Redesigning a minibinder against a Streptomycetaceae PIN domain

The starting design is a helical minibinder of 91 residues that lies against a PIN domain-containing protein from Streptomycetaceae. All structures and binding effects described here are computed, not measured, and may be mistaken.

Target sequence: MIILDTSAVTALASGHKALNALAVNVTASGDRLLVPALCLAQAEADHSGASRAVLGYPCTEVEPLGQIDAPAVGTMFRDGYGGIDTCHALYTALRRTGTGGMPILLTDDENRYPPGILAIGIDTPGMLGFH

Starting binder sequence: MSKEFEKLIKEIYKFLKNSKKISPEELQKIILDFIKEIIIYVLFSPSKEIIREAIKAVKKLKKFAKKKGGNYLLQQVLKNALNYLKKLLKR

Here is the predicted structure of the unmutated complex.
């Protein structure tokens, strides 16, 4: 399972080569691109039409901000874990890890997330080498 | 198997063989970087051969991290990475 934060959503919507290639491979491998709702909202606020572009990929799925999730994300935001969209991405990764998965979080800045989260920079040499 | 993936595997085995005194923070960074590179190769070039080699490498990294006293978070990431790769192999 792969999670896109706001920066990765924006990059995919804008035609980022490695992320476009990844979306093709994710569809073929049967994995999913999970988009936290607050990251999608922030990306659309930043760039009109970004949500439509990203959700056009068959492998994308929105992670909702439900009744239990919203207070938890709000608490993380109050505690200084980052912007509220970053908090939703981090919360999603933590929750999915707790259910026995290994979420892979794609971001433009791996340092945004604690080291227990497998965050991969979309512009690292490894990612750029596969486009 | 690509030459770049073979080079990554050789770098991992060289690290495991030639490891010196390493701080817990440095151990975590190096092993997490290796896991990230393995995952990238598997996501972009998934073949049973690559996935089998990735599983071997992650098993060795997991054993090494346990031997060197890697913290609970590093141990959990290695366990989860191994389980993920094993699931991919069965598909």
């Amino acid at each position: 399972m792969i999670i896109l934060d706001t920066s990765a959503v924006t990059a995919l919507a804008s035609g980022h080569k490695a992320l476009n290639a990844l979306a093709v491979n994710v569809t073929a491998s049967g994995d999913r691109l999970l988009v936290p709702a607050l990251c999608l909202a922030q990306a659309e606020a930043d760039h009109s039409g970004a949500s439509r572009a990203v959700l056009g990929y068959p492998c994308t799925e929105v992670e909702p901000l439900g009744q239990i999730d919203a207070p938890a994300v709000g608490t993380m935001f109050r505690d200084g874990y980052g912007g509220i969209d970053t908090c939703h991405a981090l919360y999603t990764a933590l929750r999915r890890t707790g259910t026995g998965g290994m979420p892979i979080l794609l971001t433009d800045d791996e340092n945004r997330y604690p080291p227990g989260i497998l965050a991969i920079g979309i512009d690292t040499p490894g990612m750029l080498g596969f486009h | 198997m690509s030459k770049e993936f073979e080079k990554l595997i050789k770098e991992i085995y060289k690290f495991l063989k030639n490891s010196k005194k390493i701080s817990p923070e440095e151990l975590q960074k190096i092993i997490l970087d290796f896991i990230k590179e393995i995952i990238i190769y598997v996501l972009f070039s998934p073949s049973k051969e690559i996935i089998r080699e990735a599983i071997k490498a992650v098993k060795k990294l997991k054993k090494f991290a346990k031997k060197k006293g890697g913290n609970y978070l590093l141990q959990q990431v290695l366990k989860n990475a191994l389980n993920y790769l094993k699931k991919l192999l069965k598909r």

The binder's second helix lays Ile39, Ile40, Tyr41, Leu43 and Phe44 across a largely nonpolar stretch of the target, while its Lys36 forms a salt bridge with target Glu110. Its fourth helix rests on target Met102 and Ile104, and its terminal Arg91 reaches the backbone of target Ser29. Each round makes one or more substitutions in the incumbent, the best design so far, and is compared with it.

Binder Leu43 sits against the target's Ile2, Leu22 and Ile104. Is predicted binding enhanced by glycine in place of Leu43? No, it is diminished, and the starting design stays. The variant cannot be placed on the target with confidence. Glycine probably leaves a hollow among these nonpolar side chains, and it also tends to loosen a helix.

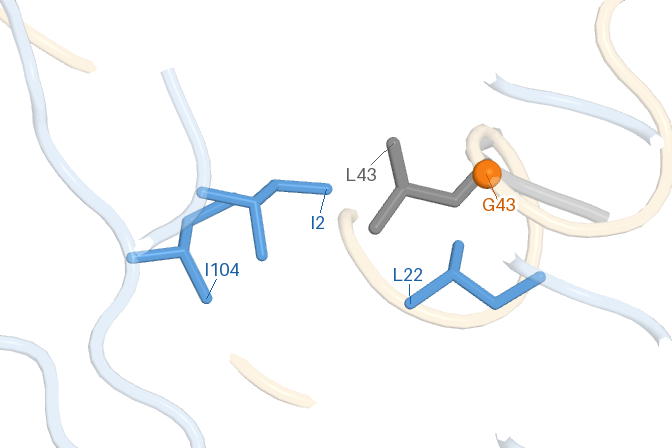
Glycine in place of binder Leu43, near target Ile2, Leu22 and Ile104, with the old side chain gray, the new one orange and target residues blue. Here and below, any dashes link polar atoms that lie close in one sampled model; the text follows the consensus of the predictions, so the two can differ.

Might glutamate in place of Lys17, a first-helix binder residue with no lasting target contact, be expected to bind more poorly? No, binding should be similar, and the substitution is left behind. Glutamate makes no lasting contact either, so the reversed charge is presumably too remote to matter.

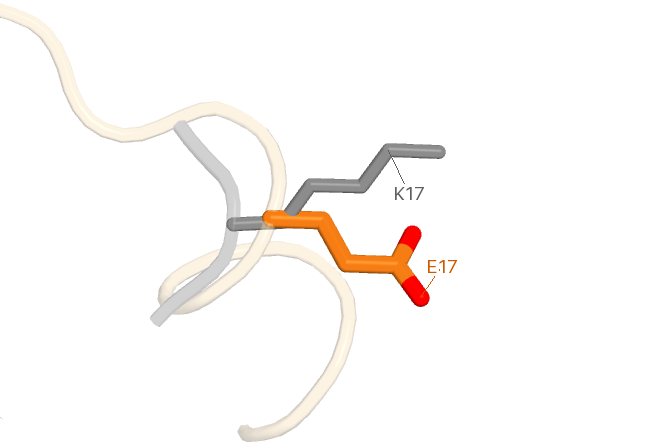
Glutamate in place of binder Lys17, with no target residue near enough to show.

Binder Ile39 touches target Ile104 and Ile120, and Arg91 hydrogen-bonds to the target's Ser29 backbone. With methionine in place of Ile39 and glutamine in place of Arg91, is the binder a weaker or stronger partner? Apparently neither, by prediction, so the incumbent stands. The variant's position on the target is uncertain, however, which makes this thin evidence that either substitution is harmless.

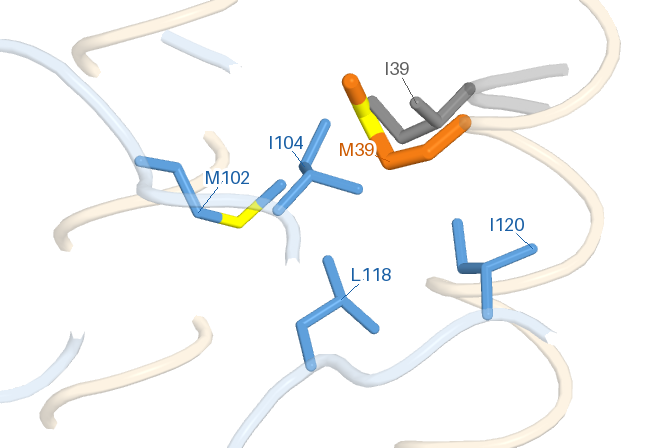
Methionine in place of binder Ile39, near target Met102, Ile104, Leu118 and Ile120.

Does tryptophan in place of Leu43, the binder residue lodged against target Ile2, Leu22 and Ile104, enhance binding? No, predicted binding is diminished, and leucine stays. Again no dependable binding arrangement emerges. The double ring may be too bulky, and together with the glycine result it suggests a site suited to a medium-sized nonpolar group.

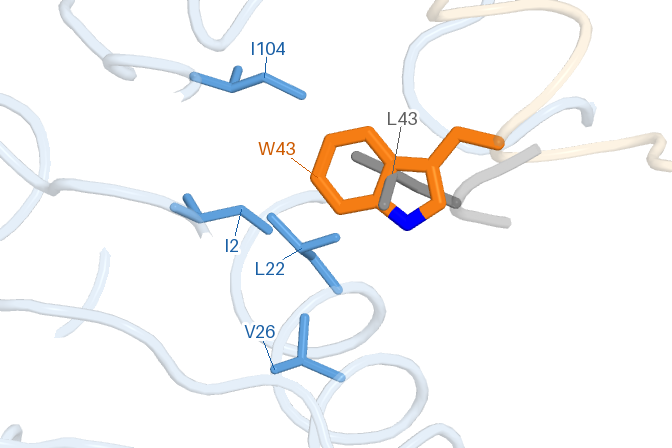
Tryptophan in place of binder Leu43, near target Ile2, Leu22, Val26 and Ile104.

Binder Ile35 only grazes target Leu118. Might leucine in place of Ile35 be expected to bind more poorly? No, it should bind better, and it becomes the incumbent. Leu35 itself has no consistent target contact. Elsewhere, binder Leu73 meets target Gly116, binder Ala81 meets target Met102, and Arg91 trades its Ser29 hydrogen bond for a salt bridge with target Asp31. The benefit may be indirect, with leucine, which favors helices more than isoleucine does, settling the binder a little differently.

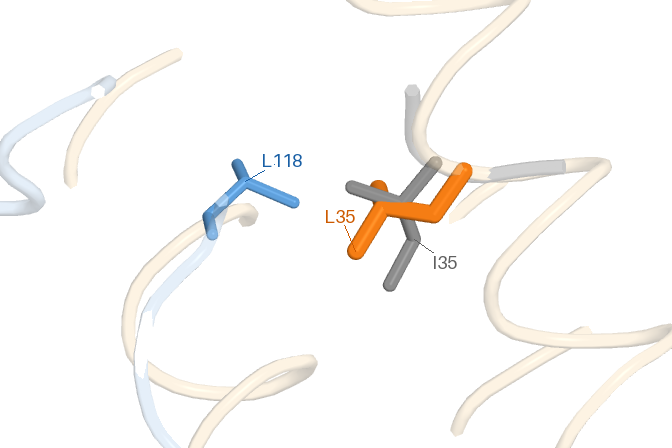
Leucine in place of binder Ile35, near target Leu118.

Binder Phe44 now covers target Ala18, Ala21, Leu22, Met127 and Phe130, while Tyr84 rests on target Met102 and Ile104. Does leucine in place of both Phe44 and Tyr84 make a weaker or stronger partner? Weaker, the prediction suggests, and the pair is dropped. Leu44 gives up Ala21 and Met127, Leu84 gives up Ile104, and binder Ile39, Ile40 and Tyr41 also lose contacts. New backbone hydrogen bonds to target Asn25 seem not to offset the thinner packing, though neither substitution can be blamed alone.

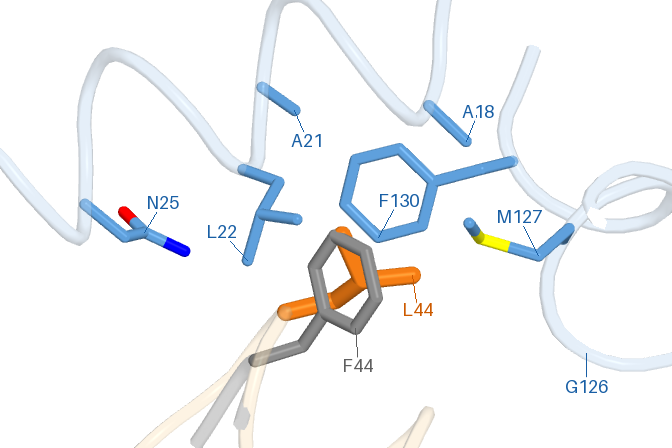
Leucine in place of binder Phe44, near target Ala18, Ala21, Leu22, Asn25, Met127 and Phe130.

Is binding enhanced by histidine in place of Tyr41, the binder residue leaning on target Phe130? Yes, in the prediction it is, and His41 joins the incumbent. The smaller ring leans on the same Phe130, so the contacts offer no clear explanation.

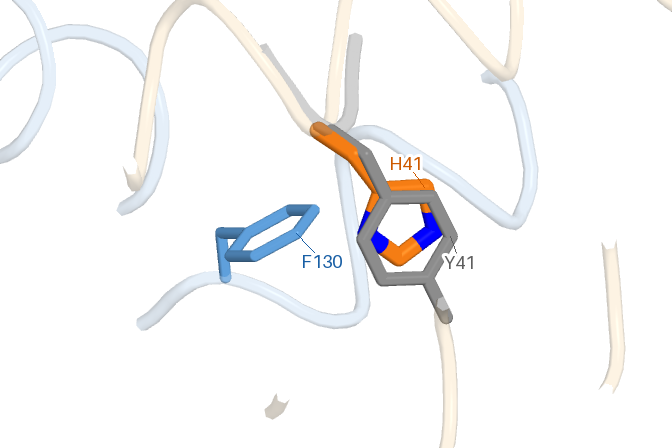
Histidine in place of binder Tyr41, near target Phe130.

Binder Ile30 belongs to the second helix but has no regular contact with the target. Should threonine in place of Ile30 be expected to weaken binding? No, binding should be similar, and the incumbent is unchanged. Threonine also stays clear of the target, which probably explains why its added polarity matters little.

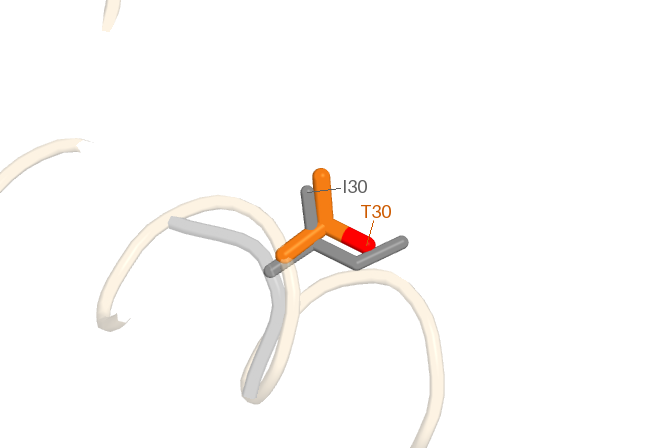
Threonine in place of binder Ile30, with no target residue near enough to show.

Binder Ile39 lies on target Ile104 and Ile120, and Phe44 spans the target from Ala18, Ala21 and Leu22 to Met127 and Phe130. Is a binder with valine in place of Ile39 and isoleucine in place of Phe44 weaker or stronger? Much weaker, according to the prediction, and both are discarded. Val39 keeps its partners, whereas Ile44 holds Met127, Phe130 and a backbone hydrogen bond to target Asn25 but loses Ala18, Ala21 and Leu22. Too short a reach at position 44 is a plausible cause, although valine may contribute.

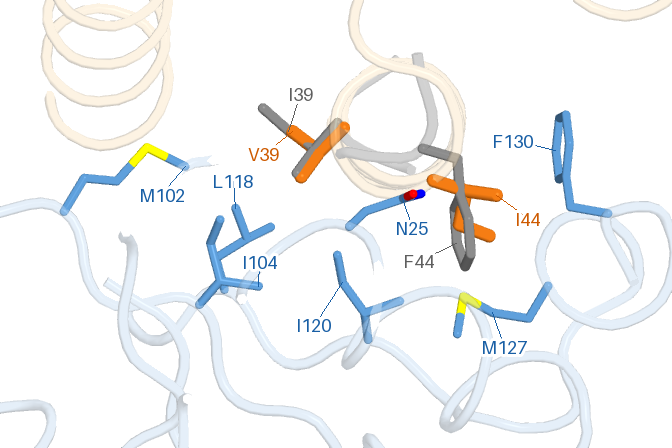
Valine in place of binder Ile39 and isoleucine in place of Phe44, near target Asn25, Ile104, Ile120, Met127 and Phe130.

Binder Ile40 nestles among target Ile120, Gly126, Met127 and Phe130. Does threonine in place of Ile40 enhance predicted binding? No, it is greatly diminished, and Ile40 remains. Threonine touches only Met127. Binder Lys36 also loses its packing against target Glu110, and Phe44 loses target Ala21 and its bond to Asn25. A hydroxyl group is probably costly to bury in this nonpolar patch, and the disturbance seems to spread along the helix.

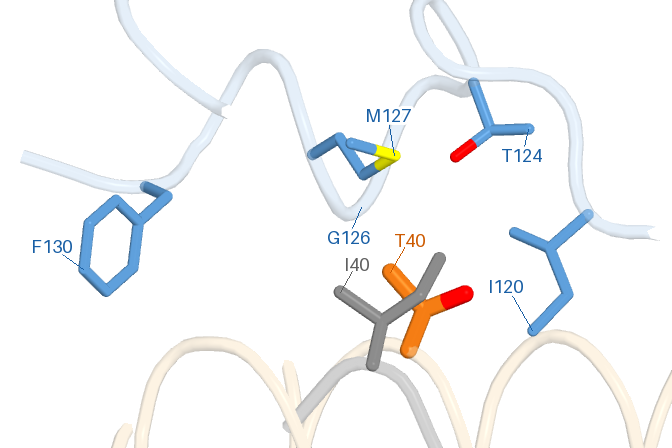
Threonine in place of binder Ile40, near target Ile120, Gly126, Met127 and Phe130.

Might glutamine in place of Phe44, whose ring covers target Ala18, Ala21, Leu22, Met127 and Phe130, be expected to bind more poorly? Yes, poorer binding is expected, and it is not adopted. Gln44 keeps Phe130 and the backbone bond to target Asn25 and adds a hydrogen bond to the target's Gly126 backbone. The remaining packing disappears, as does binder His41's contact with Phe130. A polar amide appears a poor exchange for nonpolar contact here.

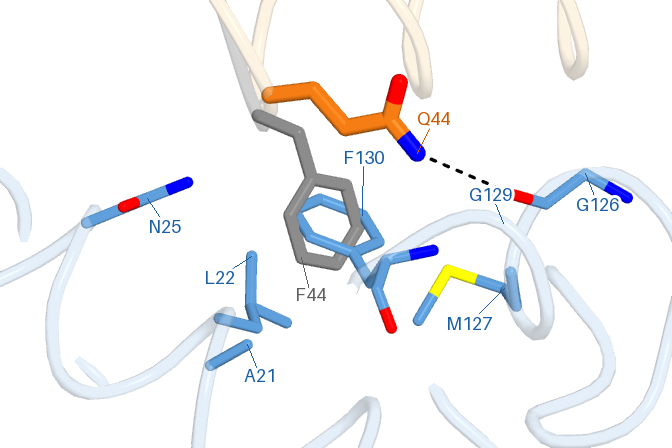
Glutamine in place of binder Phe44, near target Ala21, Leu22, Asn25, Gly126, Met127 and Phe130.

Binder His41 touches target Phe130, and Asn80 touches target Met102. Do methionine in place of His41 and tyrosine in place of Asn80 give a weaker or stronger partner? Weaker, it appears from the model, so the incumbent holds. Both earlier contacts survive, and Tyr80 even reaches target Thr97. The contacts do not account for the decline, and the two effects cannot be separated.

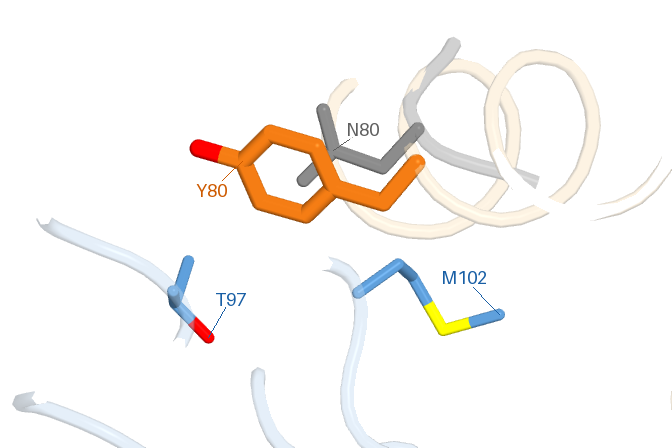
Tyrosine in place of binder Asn80, near target Thr97 and Met102.

Is binding enhanced by leucine in place of Val77, a fourth-helix binder residue resting on target Gly116? Yes, it is predicted to be, and this design takes over. Leu77 reaches target Leu118 instead, and binder Ile39 now touches Leu118 as well. The longer side chain likely helps both helices gather around that nonpolar strand residue.

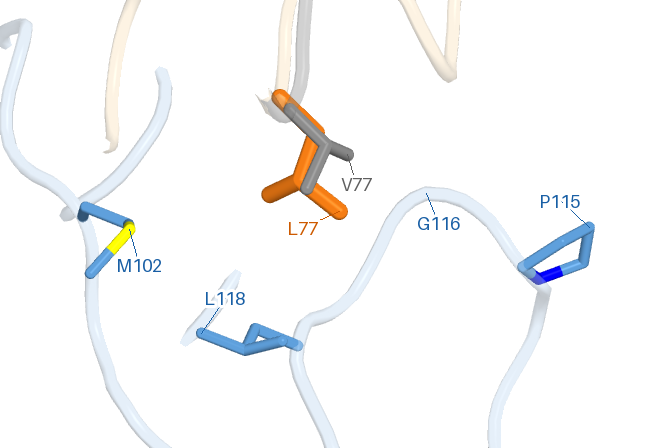
Leucine in place of binder Val77, near target Met102, Pro115, Gly116 and Leu118.

Might leucine in place of Asn80, the binder residue against target Met102, be expected to bind more poorly? No, binding should be much the same, and the incumbent keeps Asn80. Leucine simply touches Met102 in turn, so a more nonpolar side chain seems to add little here by itself.

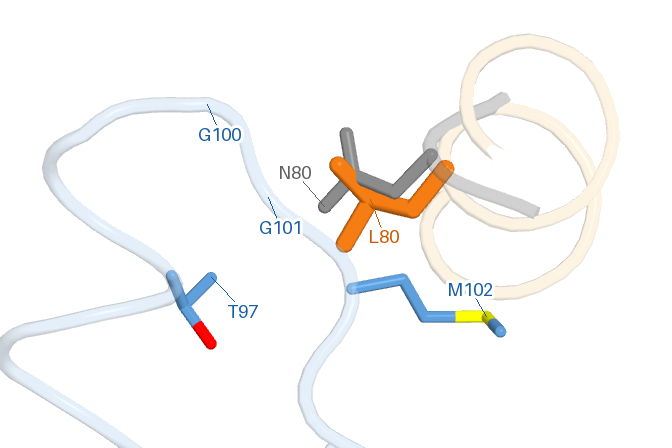
Leucine in place of binder Asn80, near target Thr97, Gly100, Gly101 and Met102.

Binder Lys36 pairs with target Glu110, lies along Leu118 and Ile120, and hydrogen-bonds to the Ala119 backbone, while binder Asn80 touches target Met102. Is the variant with arginine in place of Lys36 and leucine in place of Asn80 a weaker or stronger partner? Stronger, it appears in the prediction, and both are carried forward. Arg36 keeps lysine's contacts except Leu118, which binder Leu35 picks up. Leu80 stays on Met102, joined by binder Leu77, although binder Asp33 comes close to the like-charged Glu110. Since Leu80 alone changed little, arginine probably supplies the gain, perhaps because its broad charged tip serves Glu110 and the backbone better.

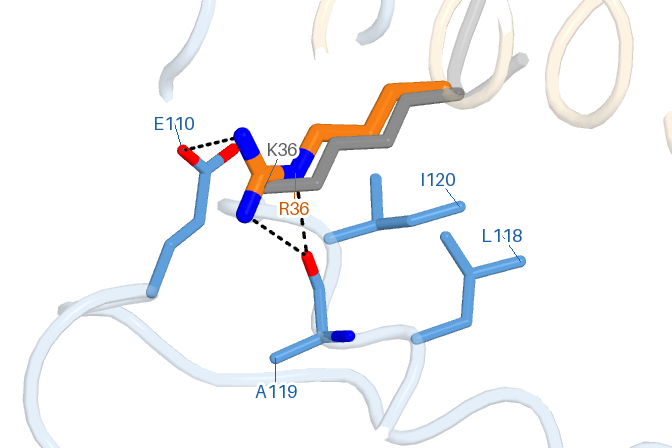
Arginine in place of binder Lys36, near target Glu110, Leu118, Ala119 and Ile120.

Binder Ile40 contacts target Ile120, Gly126, Met127 and Phe130, and Phe44 contacts target Ala18, Ala21, Leu22, Met127 and Phe130. Is binding enhanced by alanine in place of Ile40 with methionine in place of Phe44? Yes, predicted binding is enhanced, and this becomes the incumbent. Ala40 keeps Gly126 and Met127, and Met44 keeps Ala18, Met127 and the backbone bond to target Asn25. Binder Leu32 gains target Pro115, and binder Glu37 hydrogen-bonds to target Thr124. Meanwhile Arg36 loses its salt bridge, Ile39 leaves target Met102, and His41 leaves Phe130. Small, nonpolar alanine and flexible methionine may let the helix settle closer near Thr124, but neither is tested alone.

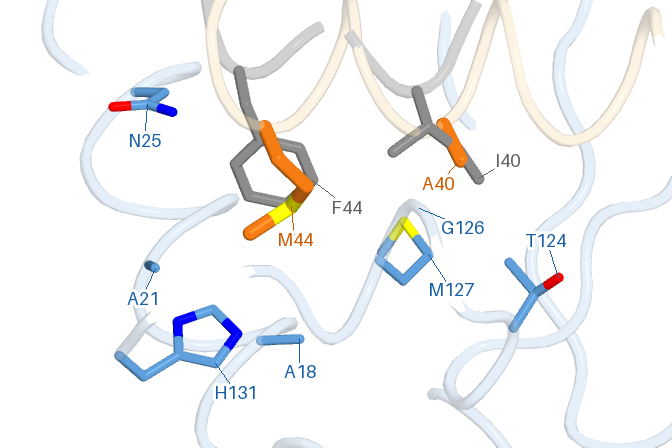
Alanine in place of binder Ile40 and methionine in place of Phe44, near target Ala18, Ala21, Asn25, Thr124, Gly126 and Met127.

That design is the best overall, predicted to bind far better than the start and with a confidently modelled interface. It carries Leu35, Arg36, Ala40, His41, Met44, Leu77 and Leu80.

Final binder sequence: MSKEFEKLIKEIYKFLKNSKKISPEELQKIILDFLREIIAHVLMSPSKEIIREAIKAVKKLKKFAKKKGGNYLLQQLLKLALNYLKKLLKR

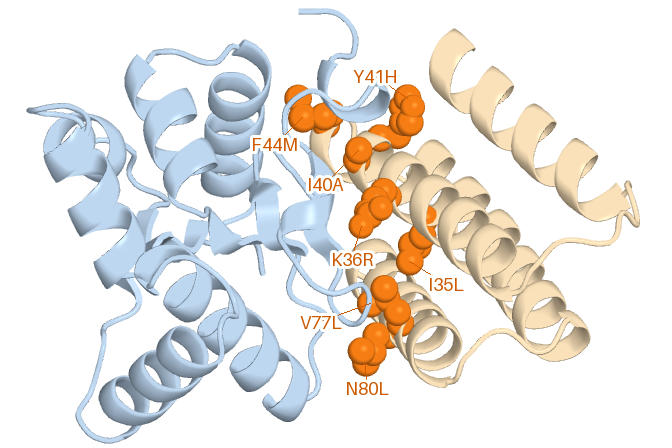
The final complex, with the target pale blue, the binder pale orange and side chains that differ from the start as orange spheres.

What does this target want from a binder? The predictions favor a second helix with a nonpolar face: medium-sized Leu43 against target Ile2 and Ile104, Ile39 across Ile104, Leu118 and Ile120, and Leu35 beside Leu118. At binder positions 40 and 44, alanine with methionine is preferred to isoleucine with phenylalanine, so more bulk is not always better. Around this face, they favor arginine at binder position 36 near target Glu110 and Ala119, and histidine over tyrosine at 41. From the fourth helix, they favor Leu77 reaching target Leu118, with Leu80, Ala81 and Tyr84 covering Met102.

The predictions disfavor glycine or tryptophan at binder position 43, and polar threonine at 40 or glutamine at 44. Leucine and isoleucine at 44 are also suspect, though each appears only alongside another substitution. The changes tried away from the interface, at 17 and 30, are predicted to offer little.